Client: The target is an ATP-binding protein from Streptomyces: MTLTSPDAGTQRLCRSWLLTARREDLAHFRRLASLSMREWRQPPHVTEVVLHGVTELLSNVARHVADPRCTLELCHLGEAVLVTVHDRSSALPKITLPDWTAEEGRGLWLLREMADDLGYALTEDGKQVWVRVGSAASEPV

The starting antibody Fv, with heavy (HC) and light (LC) chains each numbered sequentially, is: VH: QVQLQQPGTDLVKPGASVKLSCKASGYDFDDFLMHWVKQRPGQGLEWIGNIFFGLEIINQNEKFKNKATLTVDKSSSTAYMHLSSLTSEDSAVYYCAILEPDGDYWGQGTTLTVSS VL: DIVMTQSQKFMSTSVGDRVSVTCKASQNILYNVAWYQQKPGQSPKALIYSASTRYSGVPDRFTGSGSGTDFTLTISDVQSEDLTEYFCEQATVTGRTFGGGTKLEIK

In silico complex, binder last:
Amino acid sequence: MTLTSPDAGTQRLCRSWLLTARREDLAHFRRLASLSMREWRQPPHVTEVVLHGVTELLSNVARHVADPRCTLELCHLGEAVLVTVHDRSSALPKITLPDWTAEEGRGLWLLREMADDLGYALTEDGKQVWVRVGSAASEPV
Amino acid sequence: QVQLQQPGTDLVKPGASVKLSCKASGYDFDDFLMHWVKQRPGQGLEWIGNIFFGLEIINQNEKFKNKATLTVDKSSSTAYMHLSSLTSEDSAVYYCAILEPDGDYWGQGTTLTVSS
Amino acid sequence: DIVMTQSQKFMSTSVGDRVSVTCKASQNILYNVAWYQQKPGQSPKALIYSASTRYSGVPDRFTGSGSGTDFTLTISDVQSEDLTEYFCEQATVTGRTFGGGTKLEIK
């Protein structure tokens, strides 16, 4: 089953990076995302959730995907920012369980509590996992 | 204060290769994107690509994927752009830049002349 | 592939006038436009980001406006040092794209 990202009817303004997801590099990946959020003038509270999403999604690739090569994508959807990680594993993430108190599942549970939406879709070469974070409409000048 | 230091000129023969350098100093963060921009005489600005110093993550204009190779030496805070198979169309000023929302910093540019 | 178009390559103006430099994006880029000034023999200098926000140290006579696809840099009370070249730029997506430039000339 293949699902498209939310808001497919809007023009996608996205930045993406090919990277290798390693836990020791998470601060660097947060810096990349932070630069985009600043250029897009996103509010601090939206930025905080986006950076948490980057950390959690890439950490899960680093921990659970044998080939840690992936694509990080940030999309400015007008009233939201979409964080997407495309990895090379068709193994579904463990985010649908009702009990998130297990140590391995807590990060995704917390992220879903902070964000508007969290989902996934299988692709031909693996999967994508995304987090949608509501942002203010285009900031007045 | 932030400075981007580039050699002023370089003269090379057609068919040769050159490695242009850009040394960053005075910048507060270890992680930044270094951009490379080409400007032919009397013409506009053309983005070549960027490289993230922290992890050598590269984004590059498709037009330059077979012309330019971007690298960094993190220990010396120096970015390099290797240009191959030079022709007269590669004669230009090449700028390095850090393009941050609150602080754009540009090198003075390296003027590359490709001439027999 | 977002193309930035500056349809006027040259514009004539006089000191003290008001002039508007336009830029059109090939698709909706919200407010994500920057404007640069470049004097002959010098590197570019950023003036405006996010369509309308001035960089520190940029004189108030430079104002940016627009959203979506149509953007304008307005220079009020033109000074002689303003008679140079201006570029728009988008950085909304991974690749950056510059407009072709607009040169302001003394009338």

Consultant: All structures and outcomes here are computed, not measured, and real binding may differ.

Client: Does changing LC leucine 30 to serine, tyrosine 31 to leucine and serine 52 to asparagine leave affinity intact?

Consultant: No, predicted affinity drops sharply. In CDR-L1, Leu30 lies against target Leu13 and His76, while Tyr31 rests on target Trp40 and Arg41 and hydrogen-bonds to the Trp40 backbone. Leucine cannot supply that bond, but the mutant has no reliable pose to show what fails.

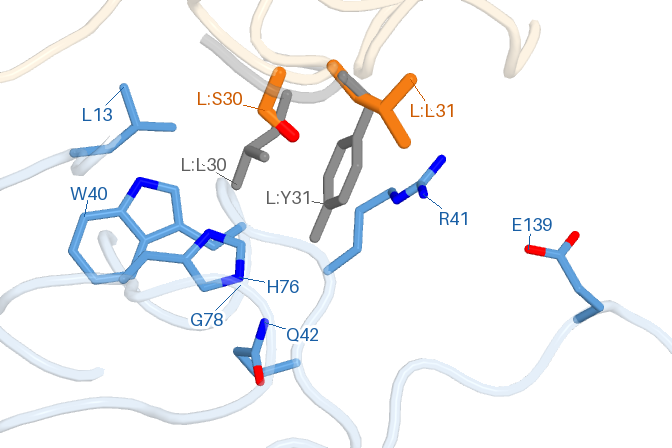
LC leucine 30 to serine and tyrosine 31 to leucine near target Leu13, Trp40, Arg41 and His76, with old side chains gray, new ones orange and the target blue. Here and below, any dashes link polar atoms that lie close in one sampled model; only those that persist from model to model count as bonds in the text.

Client: Does changing LC leucine 30 to glutamine, tyrosine 31 to asparagine and serine 50 to threonine weaken the interaction?

Consultant: Yes, greatly, in the prediction. Gln30 keeps target Leu13 and hydrogen-bonds to His76, but Asn31 makes no lasting contact. Thr50 still touches target Arg41 but lacks serine's bond to the Glu39 backbone. Losing the grip on this stretch probably outweighs the new bond.

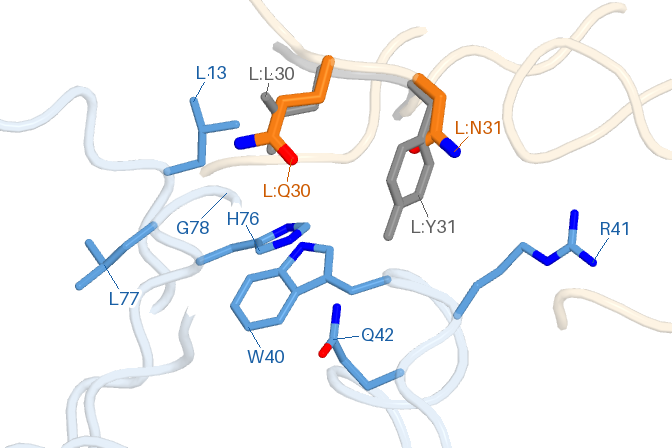
LC leucine 30 to glutamine and tyrosine 31 to asparagine near target Leu13, Trp40, Arg41 and His76.

Client: Would a mutant with HC isoleucine 57 to phenylalanine, LC tyrosine 31 to serine and LC valine 93 to threonine outcompete the incumbent?

Consultant: No, it is expected to lose badly. HC Ile57 normally meets target Trp17 and Phe29, and LC Val93 meets Leu13. Both greasy contacts are altered and the Tyr31 ring is removed, but the pose is too uncertain to apportion blame.

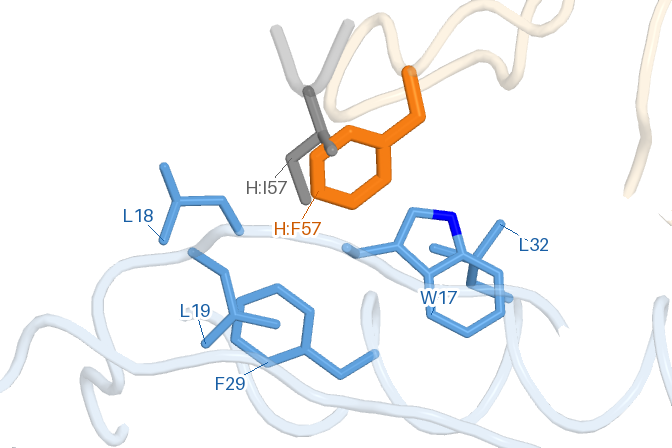
HC isoleucine 57 to phenylalanine near target Trp17, Phe29 and Leu32.

Client: Would the antibody bind better or worse after HC leucine 55 to proline, LC tyrosine 31 to proline and LC threonine 94 to aspartate?

Consultant: Much worse, by prediction, with no dependable pose. HC Leu55 covers target Asp25, His28 and Phe29 on a helix, and LC Thr94 bonds to the Ser16 backbone. Besides removing useful side chains, the prolines may distort their loops.

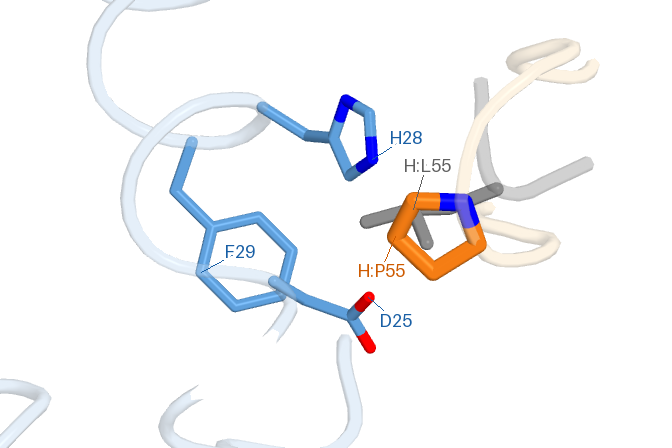
HC leucine 55 to proline near target Asp25, His28 and Phe29.

Client: How does changing HC leucine 55 to serine, LC leucine 30 to tyrosine and LC threonine 53 to valine alter recognition?

Consultant: Predicted recognition worsens greatly, and the pose is unresolved. Serine offers the helix little nonpolar surface, and valine cannot reproduce the hydrogen bond from Thr53 to target Arg41. The effect of Tyr30 cannot be separated from these.

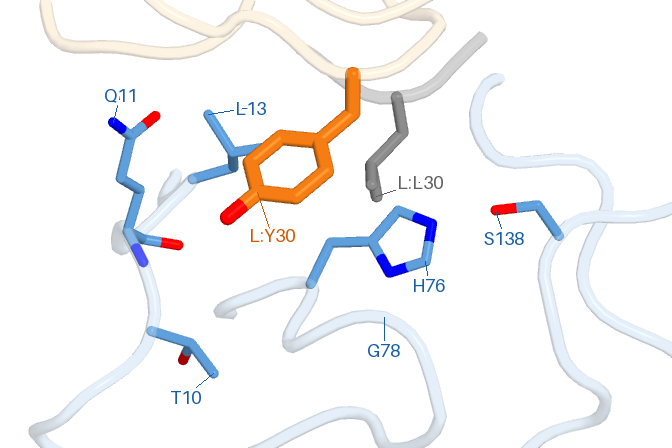
LC leucine 30 to tyrosine, laid onto the incumbent's pose, near target Leu13, His76 and Gly78.

Client: After HC aspartate 102 to tryptophan, does the antibody bind more or less avidly?

Consultant: Less avidly, the prediction suggests. Asp102 in CDR-H3 forms a salt bridge with target Arg38, whereas tryptophan merely leans on it. LC Asn28 gains contact with target Gln11, but that apparently cannot replace the charge pairing.

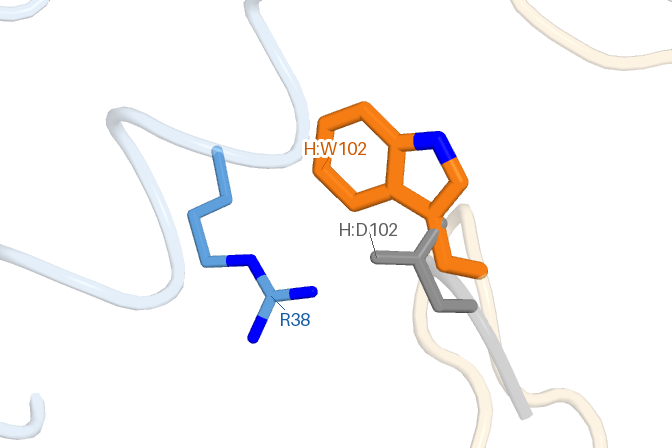
HC aspartate 102 to tryptophan beside target Arg38.

Client: Does LC leucine 30 to phenylalanine leave affinity intact?

Consultant: Predicted affinity actually increases. Phe30 keeps target Leu13 and His76 and also reaches loop residues Leu77 and Gly78. The broader nonpolar surface seems to fit this patch, although LC Tyr31 loses its packing against Trp40. This mutant becomes the incumbent.

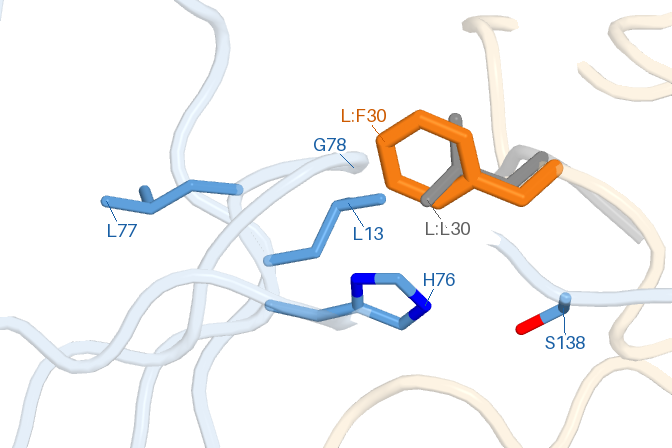
LC leucine 30 to phenylalanine near target Leu13, His76, Leu77 and Gly78.

Client: Does changing LC alanine 91 to glutamate, valine 93 to isoleucine and threonine 94 to tyrosine weaken the interaction?

Consultant: Yes, severely, as modelled. These CDR-L3 residues follow a target strand: Ala91 bonds through its backbone to Arg15, Val93 touches Leu13 and Cys14, and Thr94 bonds to the Cys14 and Ser16 backbones. Larger side chains may crowd this close fit, though no trustworthy pose confirms it.

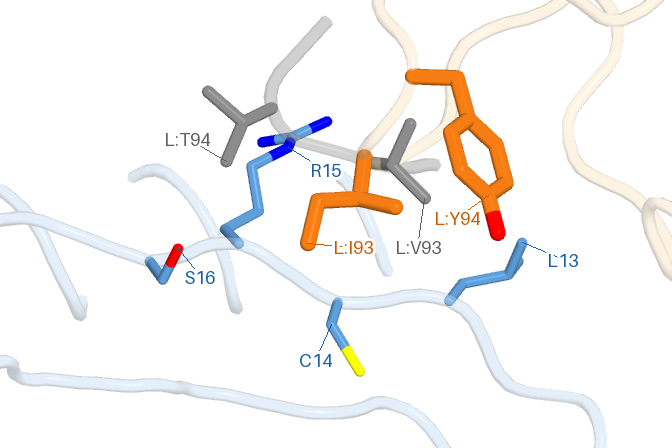
LC valine 93 to isoleucine and threonine 94 to tyrosine along target Leu13 to Ser16.

Client: Would a mutant with HC aspartate 31 to glutamate, leucine 33 to tyrosine and phenylalanine 52 to tyrosine outcompete the incumbent?

Consultant: No, it is predicted to fall far behind. Glu31 keeps target Arg31 but loses His28. Tyr33 retains Leu32 and adds Leu35 and a hydrogen bond to Trp17, while Tyr52 keeps its helix contacts and bonds to His28. Meanwhile HC Ile57, Asn59 and Pro101 lose contacts with target Phe29, Ser16 and Glu39, respectively. The extra bulk may displace these neighbours.

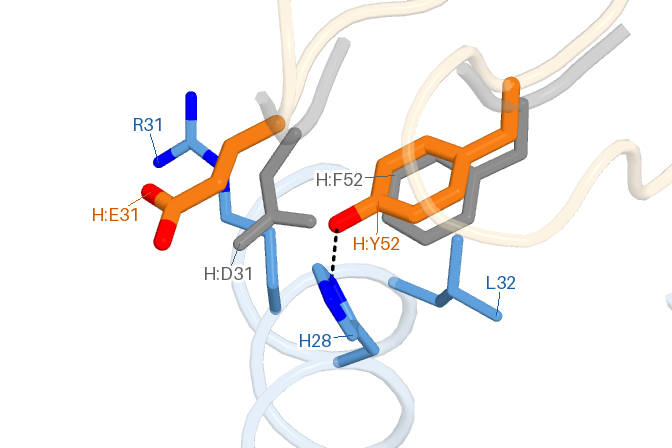
HC phenylalanine 52 to tyrosine and aspartate 31 to glutamate near target His28, Arg31 and Leu32.

Client: Would binding be better or worse after LC serine 52 to aspartate, alanine 91 to serine and glycine 95 to isoleucine?

Consultant: Better, by prediction. Ser52 in CDR-L2 had no stable partner, but Asp52 forms a salt bridge with target Arg41. Ser91 keeps the backbone bond to Arg15, and Ile95, like glycine, makes no persistent contact. LC Tyr31 regains its packing on target Trp40 and LC Asn32 bonds to the Glu39 backbone, while Val93 leaves Cys14. The salt bridge is a plausible cause, but no mutant isolates it. All three substitutions join the incumbent.

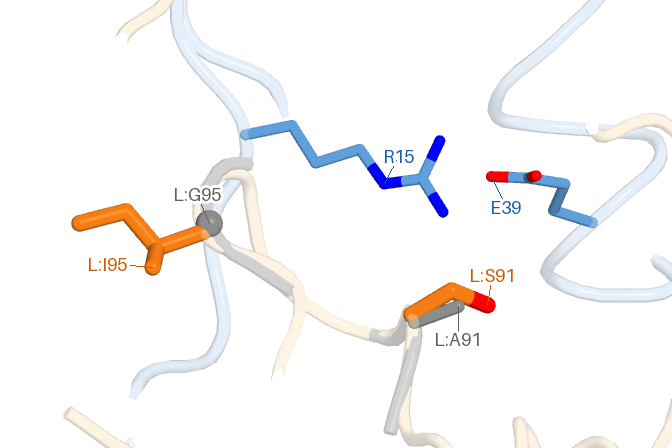
LC alanine 91 to serine and glycine 95 to isoleucine near target Arg15 and Glu39.

Client: How does LC threonine 92 to alanine alter recognition?

Consultant: Predicted recognition is essentially unchanged. Alanine keeps the contact with target Leu13 and the backbone bond to Trp40, suggesting that threonine's hydroxyl matters little. Its backbone bond to Arg15 disappears, as does the LC Asn32 bond to Glu39, at little apparent cost. The incumbent keeps Thr92.

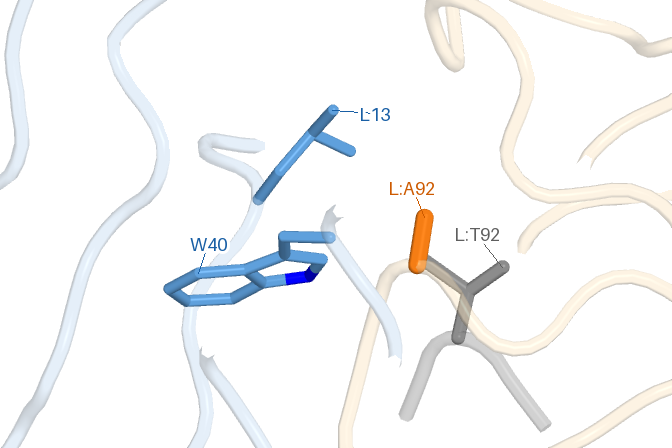
LC threonine 92 to alanine near target Leu13 and Trp40.

Client: After HC aspartate 31 to leucine, HC phenylalanine 52 to glutamine and LC threonine 92 to glutamate, is binding more or less avid?

Consultant: Far less avid, as computed, with no convincing pose. Leucine cannot make aspartate's hydrogen bond to target His28, and glutamine lacks the ring covering His28, Arg31 and Leu32. Glu92 also brings charge near Leu13. Any of these could contribute.

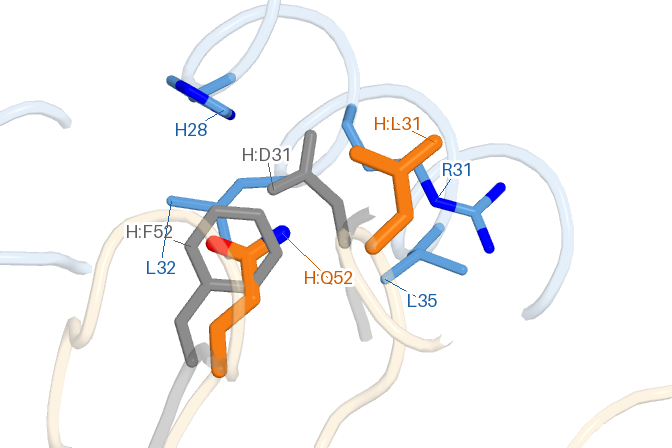
HC aspartate 31 to leucine and phenylalanine 52 to glutamine, laid onto the incumbent's pose, near target His28, Arg31 and Leu32.

Client: Does changing HC glutamate 100 to tyrosine, LC phenylalanine 30 to serine and LC tyrosine 31 to isoleucine leave affinity intact?

Consultant: No, predicted affinity falls steeply. Tyr100 keeps target Leu35 but forfeits salt bridges to Arg31 and Arg38. Ser30 only grazes Leu13 and His76, and Ile31 holds Arg41 but loses Trp40. HC Leu33 also leaves target Leu32, and LC Asn32 loses its Glu39 bond. The damage is probably shared.

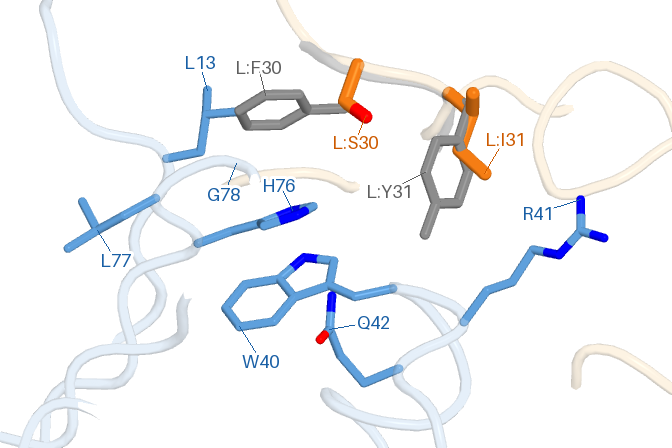
LC tyrosine 31 to isoleucine and phenylalanine 30 to serine near target Leu13, Trp40, Arg41 and His76.

Client: Does changing HC leucine 55 to glycine, HC glutamate 100 to glycine and LC serine 50 to arginine weaken the interaction?

Consultant: Yes, heavily, in the prediction, and no pose is secure. The glycines remove helix packing and salt bridges. Ser50 sits against target Arg41, where another arginine might be crowded and repelled.

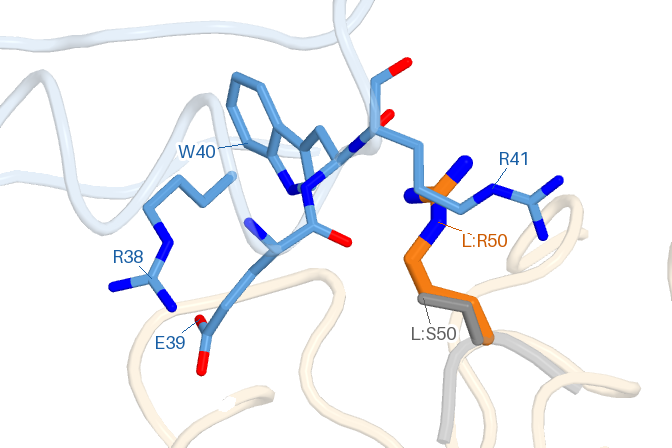
LC serine 50 to arginine, laid onto the incumbent's pose, near target Arg38, Glu39, Trp40 and Arg41.

Client: Which design comes out best, and what does this target want?

Consultant: The best predicted binder carries LC Phe30, Asp52, Ser91 and Ile95, with the HC unchanged: VH: QVQLQQPGTDLVKPGASVKLSCKASGYDFDDFLMHWVKQRPGQGLEWIGNIFFGLEIINQNEKFKNKATLTVDKSSSTAYMHLSSLTSEDSAVYYCAILEPDGDYWGQGTTLTVSS VL: DIVMTQSQKFMSTSVGDRVSVTCKASQNIFYNVAWYQQKPGQSPKALIYSADTRYSGVPDRFTGSGSGTDFTLTISDVQSEDLTEYFCEQSTVTIRTFGGGTKLEIK

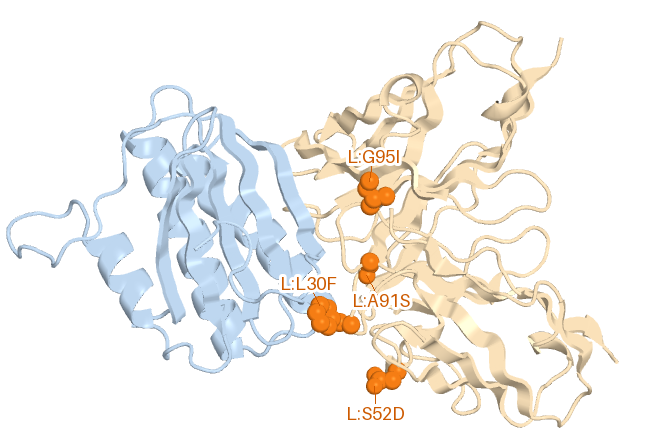
The final complex, with the target pale blue, the binder pale orange and side chains that differ from the start as orange spheres.

Consultant: The predictions favor acidic partners for the target's arginines: HC Glu100 for Arg31 and Arg38, and LC Asp52 for Arg41. HC Asp102 is worth keeping, although its Arg38 bridge is not evident in the final model. LC Arg96 pairs with target Glu39.

They also favor nonpolar HC Leu33, Phe52, Leu55 and Ile57 over the surface around target Phe29 and Leu32, with HC Asp31 bonding to His28. LC Phe30 suits the Leu13 and His76 patch, LC Tyr31 offers Trp40 both a ring and a hydrogen bond, and compact residues at LC 91 to 94 suit the target strand.

They disfavor removing those acids, enlarging the strand-facing residues, and replacing LC Tyr31 or HC Leu55. Most of these warnings come from combined substitutions, so each individual position's share remains uncertain.